Tuning a helical minibinder against a Bacteroidota protein

The starting design is a helical minibinder of 89 residues, and the model cannot place it on its target with any confidence. That target is a cytoplasmic protein from Bacteroidota, or possibly one domain of it. Nothing here is measured: the structures are predicted, and each substitution's effect is inferred from how the model rates the interface.

Target: MEDAPMPDEKVFMDILTMKMPFGKYRDTPLKKLPVSYLEWFARKGFPKGYIGILLQALYEIRINGISLPGDNKY

Starting design: SRILKRIKATFERIILRLIREAKGEKPSKKELEILSKESGVSPKDIEKIFSLSEKELKKKLKGMSLNELAKYAVALAEYNEILKAKAAQ

Here is the predicted structure of the unmutated complex.
């Protein structure tokens, strides 16, 4: 039986391929979002729903020093 | 930490899945240059992982650092997008 992707696998694949669906950076690839924008969400709270899960995982990638090629350091 | 180990395993799985999804279609020389620019992995190194058997690839991936795995994951995600664009023609 081909198992459905584990939540971590789908989340990280979506980070690599999806775009921000709303806000100041609408249509910007998630991996290119500025760390300052992610920090703002960390302070006020990540959005509810799946996009919030993606943004929180991306933030954790960035604060752990993992570089995704093409990411935005500003 | 625990999340870094999960991220590493996740990128290994993503890379294997994307290689399988390419179904033996190897990047052209021009495509290797595009993938190299997007990922930071040399064209030769990208080409090599398409030459490996799945067993050889699994072994190579286990020997990579997390940052190396992230680069290859970006390269293969981009190749998957190239293949999708070709299929839509």
């Amino acid at each position: 039986m081909e198992d459905a992707p584990m939540p971590d696998e789908k989340v990280f694949m979506d980070i690599l391929t999806m775009k921000m669906p709303f806000g100041k950076y609408r249509d910007t690839p998630l991996k290119k979002l500025p760390v300052s924008y992610l920090e703002w969400f960390a302070r006020k709270g990540f959005p509810k729903g799946y996009i919030g899960i993606l943004l929180q995982a991306l933030y954790e990638i960035r604060i752990n020093g993992i570089s995704l090629p093409g990411d935005n350091k500003y | 930490s625990r999340i870094l180990k999960r991220i590493k395993a996740t990128f290994e799985r993503i890379i294997l899945r994307l290689i399988r999804e390419a179904k033996g279609e190897k990047p052209s020389k021009k495509e290797l240059e595009i993938l190299s620019k997007e990922s930071g992995v040399s064209p030769k190194d990208i080409e090599k992982i398409f030459s490996l058997s799945e067993k050889e690839l699994k072994k190579k991936l286990k020997g990579m650092s997390l940052n190396e795995l992230a680069k290859y994951a970006v390269a293969l995600a981009e190749y998957n997008e190239i293949l999708k664009a070709k299929a839509a023609q």

Each step alters the best design so far, called the baseline, and is compared with it.

1. What does L66F do? The binder's Leu66 lies in helix 5 and, with the pose unsettled, has no known partner. The variant is a poorer predicted binder, so the starting design remains the baseline. With Phe66 the placement is still uncertain, leaving no contacts to explain the result.

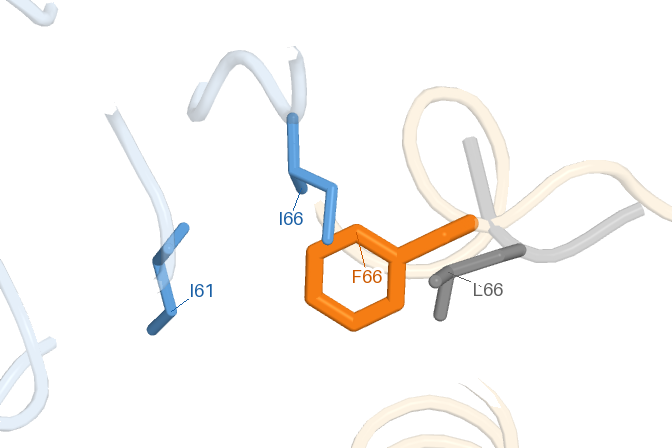
L66F near the target's Ile61 and Ile66, with the old side chain gray, the new one orange and target residues blue. Only one of the repeated predictions is pictured each time, with dashes for its possible hydrogen bonds; the description keeps to bonds found in a majority of the models.

2. How does V74G fare? Val74, also in the binder's helix 5, likewise has no reliable contacts. The calculation disfavors the substitution, and the pose stays unresolved. Glycine removes a hydrophobic side chain and tends to loosen helices, either of which could be the cost.

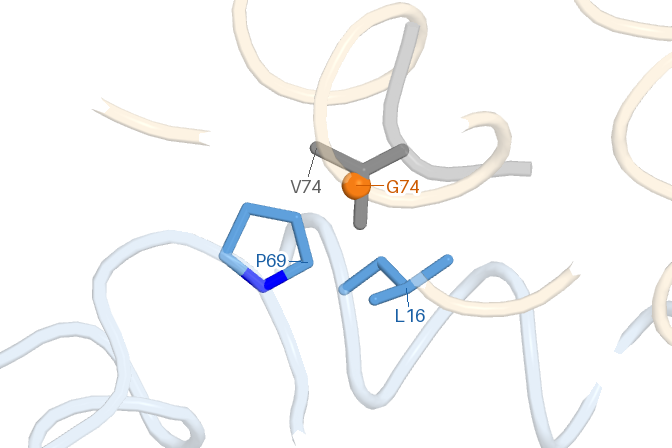
V74G, with the target's Leu16 and Pro69.

3. What about T10K/K71M? This pair changes Thr10 in the binder's helix 1 and Lys71 in helix 5, neither with an established partner. It comes out behind in the prediction. There is again no dependable pose, and the two effects cannot be separated.

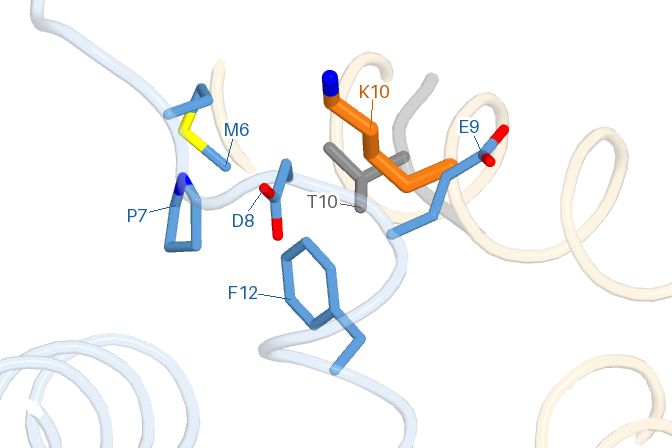
T10K beside the target's Met6, Pro7, Asp8, Glu9 and Phe12.

4. And T10I on its own? The binder's Thr10, small and polar, still has no defined place on the target. This variant is predicted to bind better and becomes the baseline. A pose now emerges, with Ile10 resting against the target's Asp8, Glu9 and Phe12. Trading a hydroxyl for more hydrocarbon probably helps helix 1 settle against the phenylalanine ring.

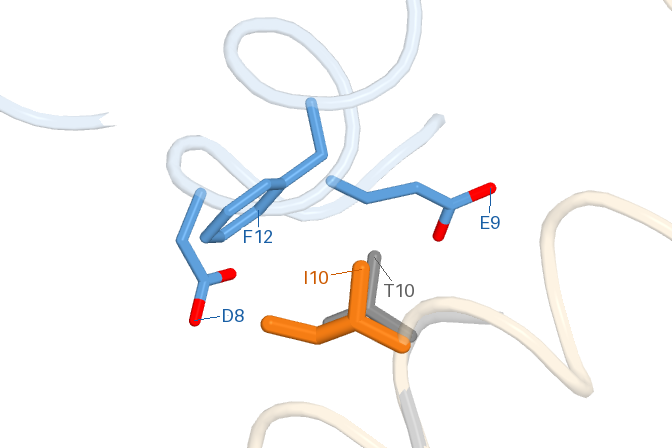
T10I with the target's Asp8, Glu9 and Phe12.

5. What happens with F11M/A73R? The binder's Phe11, in helix 1, and Ala73, in helix 5, both graze the target's Leu16. The pair is strongly disfavored by the calculation, and the model loses track of the pose. A long, charged arginine may fit badly by that leucine, or the aromatic ring may be missed; either substitution could be responsible.

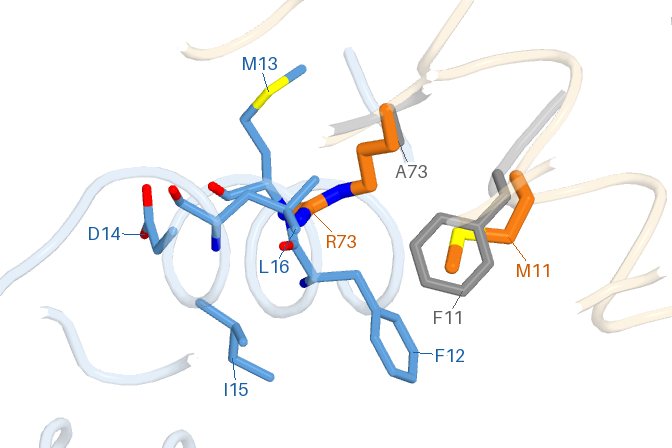
F11M/A73R laid onto the earlier design's pose, with the target's Phe12 through Leu16.

6. Where does L66Y lead? In the baseline, the binder's Leu66 leans on the target's Ile66. The prediction is essentially unchanged, and leucine stays. Tyr66 only brushes that isoleucine, so the larger ring seems to add nothing useful.

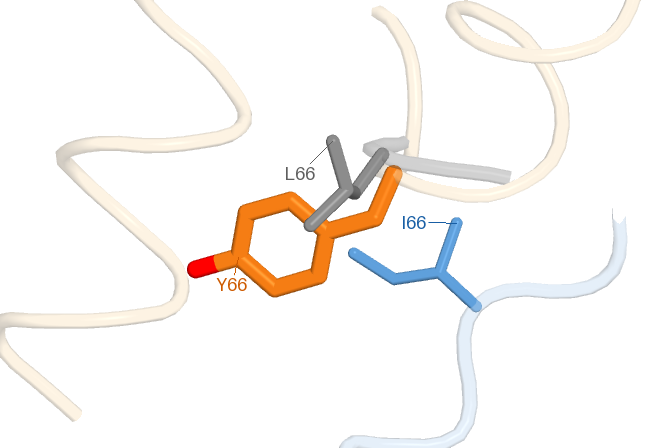
L66Y next to the target's Ile66.

7. What is the effect of R13L/K71I? The binder's Arg13, in helix 1, forms a salt bridge with the target's Glu9, while its Lys71 lies against the target's Pro69. The variant is less likely to bind, by the model, and is set aside. Its placement becomes uncertain. Leucine cannot pair with an acidic side chain, which is a plausible reason, though K71I may contribute too.

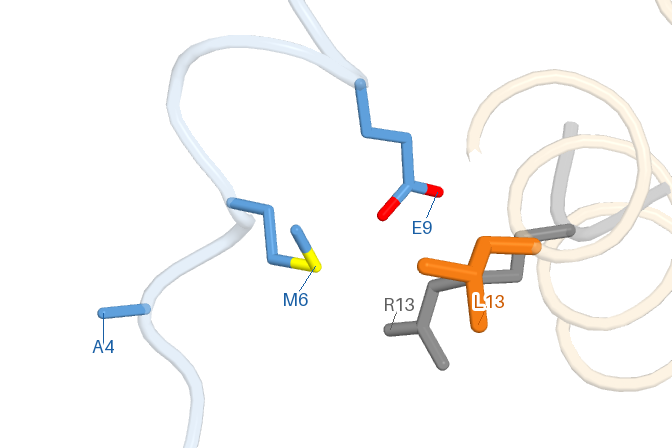
R13L with the target's Ala4, Met6 and Glu9.

8. How does the model take L35M/E81Q? Leu35, in the binder's helix 2, makes no consistent contact with the target, and Glu81, in helix 5, just reaches the target's Thr17. The pair comes out ahead in the prediction, and both substitutions carry forward. Met35 still has no regular partner, while Gln81 sits more fully against Thr17. A neutral amide may be easier to tuck in there than a charge, but neither substitution is tested alone.

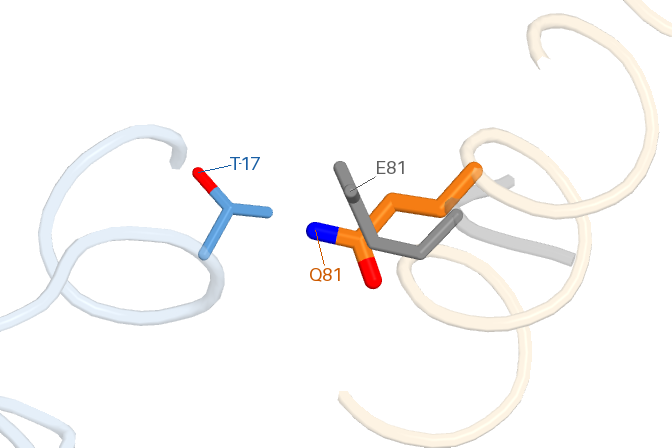
E81Q beside the target's Thr17.

9. What comes of I14Y/A70I? The binder's Ile14, in helix 1, nestles against the target's Phe12 and Met13. Its Ala70, in helix 5, skims the target loop from Ile66 to Pro69. This variant is predicted to bind far worse, and no reliable pose survives. Both substitutions add bulk where the proteins already meet, so crowding at either site is a reasonable guess.

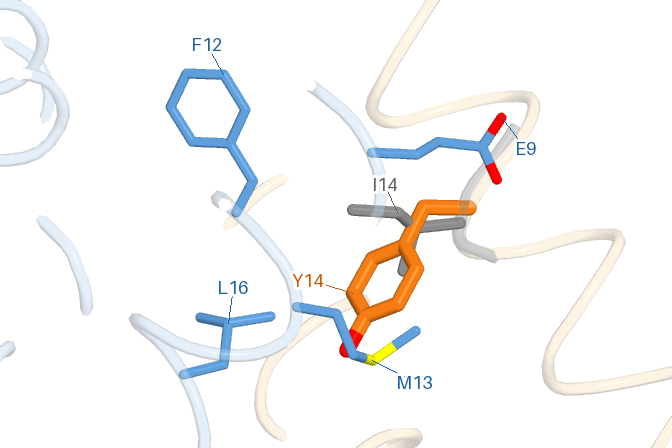
I14Y laid onto the earlier design's pose, with the target's Glu9, Phe12, Met13 and Leu16.

10. What does L66A change? The binder's Leu66 is still in contact with the target's Ile66. The alanine variant is a much better predicted binder and takes over as the baseline. Ala66 keeps that contact, and others rearrange: the binder's Ile7 meets the target's Asn64 as Leu4 leaves it, and the binder's Val74 reaches the target's Lys31. A small side chain may let the binder seat itself better, which fits the lack of any gain from phenylalanine or tyrosine on earlier baselines.

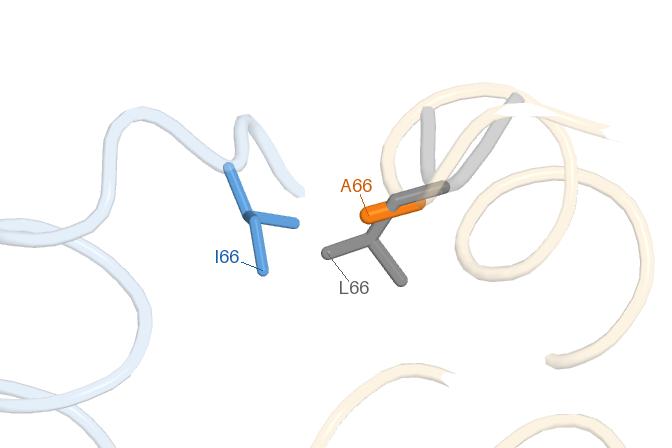
L66A with the target's Ile66.

11. How does I10V compare? The binder's Ile10 now touches the target's Asp8 and Phe12. The two designs come out about level in the prediction, so isoleucine is retained. Val10 touches the same residues along with Glu9, suggesting that either branched hydrophobic side chain can serve here.

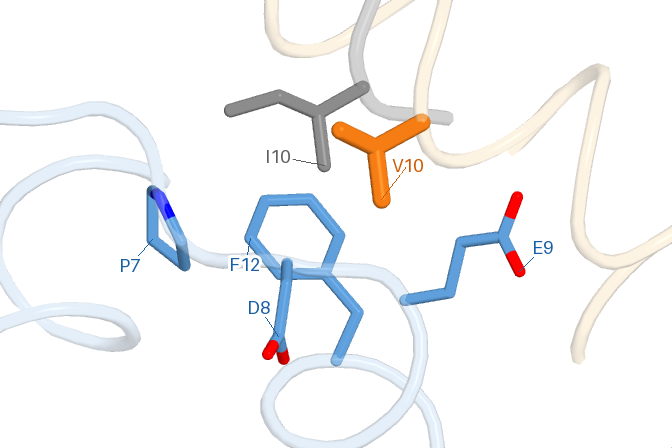
I10V with the target's Pro7, Asp8, Glu9 and Phe12.

12. What follows from E21D? Glu21, in the binder's helix 1, sits near the target's Glu2, putting negative charges close together. The calculation has no real preference, and the baseline stands. The shorter Asp21 has no lasting contact with the target, so that possible repulsion apparently matters little.

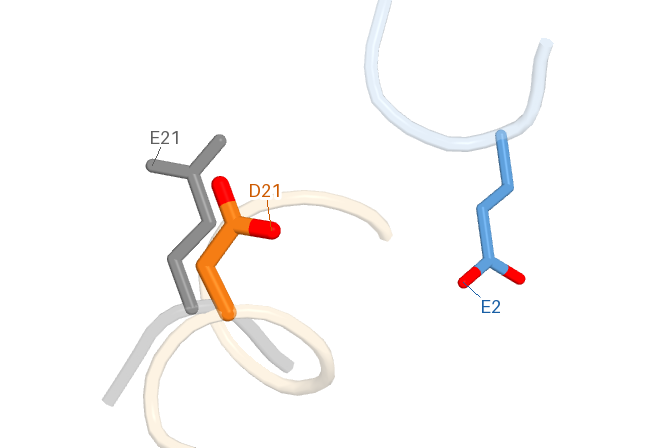
E21D and the target's Glu2.

13. What does I3Q do? Ile3, near the start of the binder's helix 1, makes only glancing contact with the target's Asn64. The substitution is favored by the calculation and joins the baseline. Gln3 lies more closely against Asn64, while the binder's Ile7 gains contact with the target's Ile61 and its Arg13 presses against the target's Glu9. A polar amide plausibly suits the asparagine better than hydrocarbon does, though no hydrogen bond between them is evident.

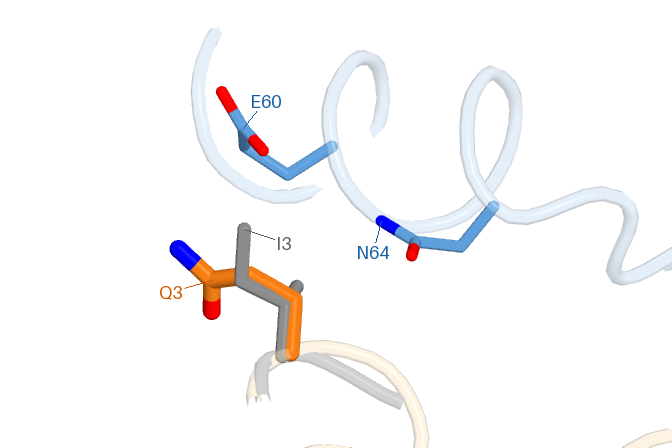
I3Q with the target's Glu60 and Asn64.

14. How does I14W/R17V turn out? The binder's Ile14 rests on the target's Phe12 and Met13. A turn along helix 1, Arg17 hydrogen-bonds to the backbone of the target's Asp3 and Ala4 and lies against Pro5. The pair falls far behind in the prediction. Trp14 spreads across the target's Glu9, Phe12, Met13 and Leu16, but Val17 touches only Glu9, and the backbone bonds are gone. Elsewhere, binder residues Arg6, Phe11 and Asn80 gain contacts, while Ile7, Arg13 and Ala77 lose their packing against target residues Phe12, Glu9 and Leu16, respectively. The lost hydrogen bonds, the bulky ring or both may outweigh the new contacts.

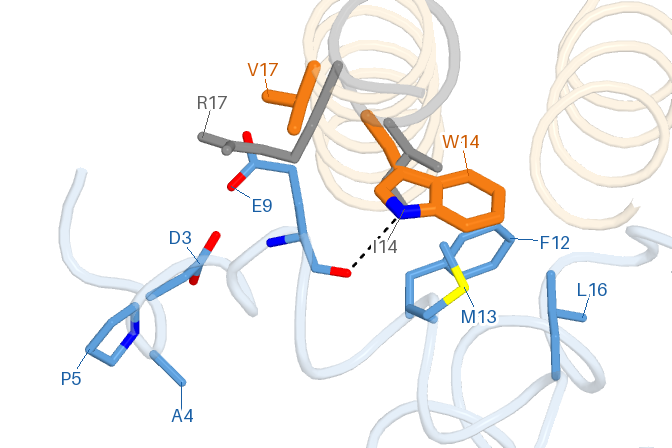
I14W/R17V with the target's Asp3, Ala4, Pro5, Glu9, Phe12, Met13 and Leu16.

15. What about E38Y? Glu38, in the binder's helix 2, forms a salt bridge with the target's Lys31. By the model, this variant is much less likely to bind, and glutamate stays. The pose shifts, leaving Tyr38 in light contact with the target's Pro69, Gly70 and Asp71. The charge pair probably helps hold the binder in position, and a neutral ring cannot replace it.

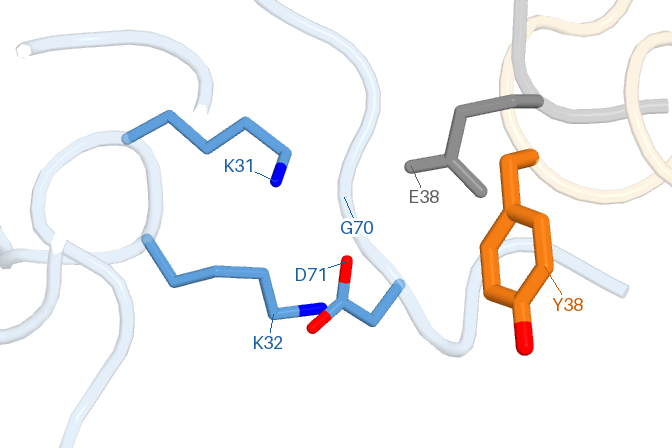
E38Y with the target's Lys31, Lys32, Gly70 and Asp71.

16. What happens with L16I? The binder's Leu16, in helix 1, has no regular contact with the target. The variant is predicted to bind worse and is not kept. Ile16 has no regular contact either, yet the binder adopts a different pose. The contacts do not explain this, though isoleucine's branching near the backbone might disturb the binder's own helix packing.

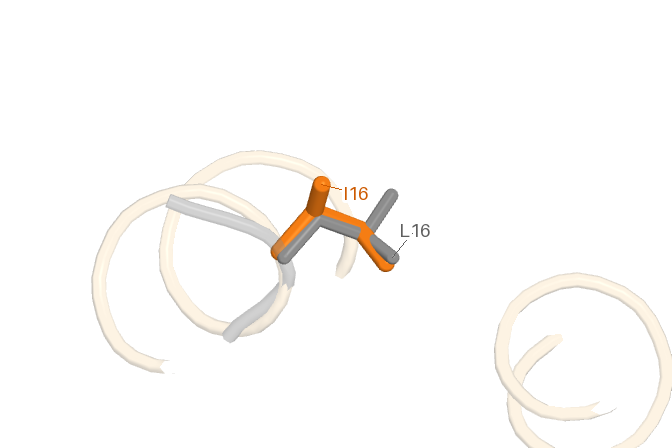
L16I, with the old binder laid onto the new pose and no target residue close enough to draw.

The best design overall is the one from step 13, carrying I3Q/T10I/L35M/L66A/E81Q. It is a far better predicted binder than the start, and the model is confident of its interface.

Final design: SRQLKRIKAIFERIILRLIREAKGEKPSKKELEIMSKESGVSPKDIEKIFSLSEKELKKKLKGMSANELAKYAVALAEYNQILKAKAAQ

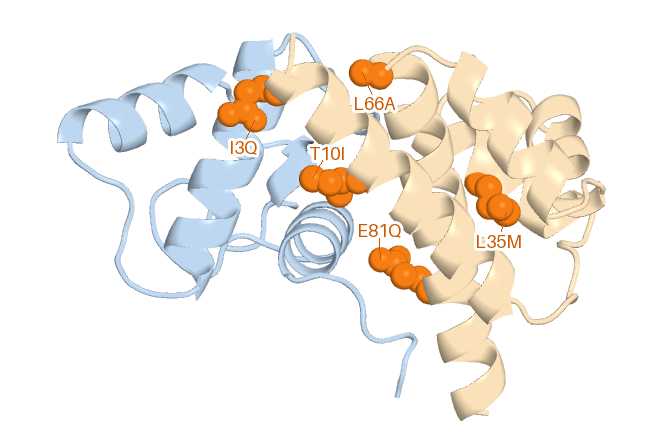
The final complex, with the target pale blue, the binder pale orange and the side chains that differ from the start as orange spheres.

So what does this target want? The predictions favor a hydrophobic face on the binder's helix 1, where Ile7, Ile10, Phe11 and Ile14 gather around the target's Phe12, and Ile14 and Leu18 cover its Met13. At binder position 10, isoleucine and valine do about equally well. Polar partners border this patch: the binder's Gln3 meets the target's Asn64, Arg13 pairs with its Asp8 and Glu9, and Arg17 bonds to the backbone of its Asp3 and Ala4. From helix 2, the model favors an acidic Glu38 opposite the target's Lys31.

Along the binder's helix 5, the predictions favor a small residue at position 66, facing the target's Ile66. Nearby, the binder's Asn67 bonds to the backbone of the target's Ser67, Lys71 and Val74 rest on its Pro69, and Ala77 meets its Leu16. The calculations argue against glycine at binder position 74, tyrosine at 38 and isoleucine at 16. More tentatively, since these come only in pairs, they disfavor large rings at 14, extra bulk at 70 or 73, and hydrophobic replacements for Arg13, Arg17 or Lys71.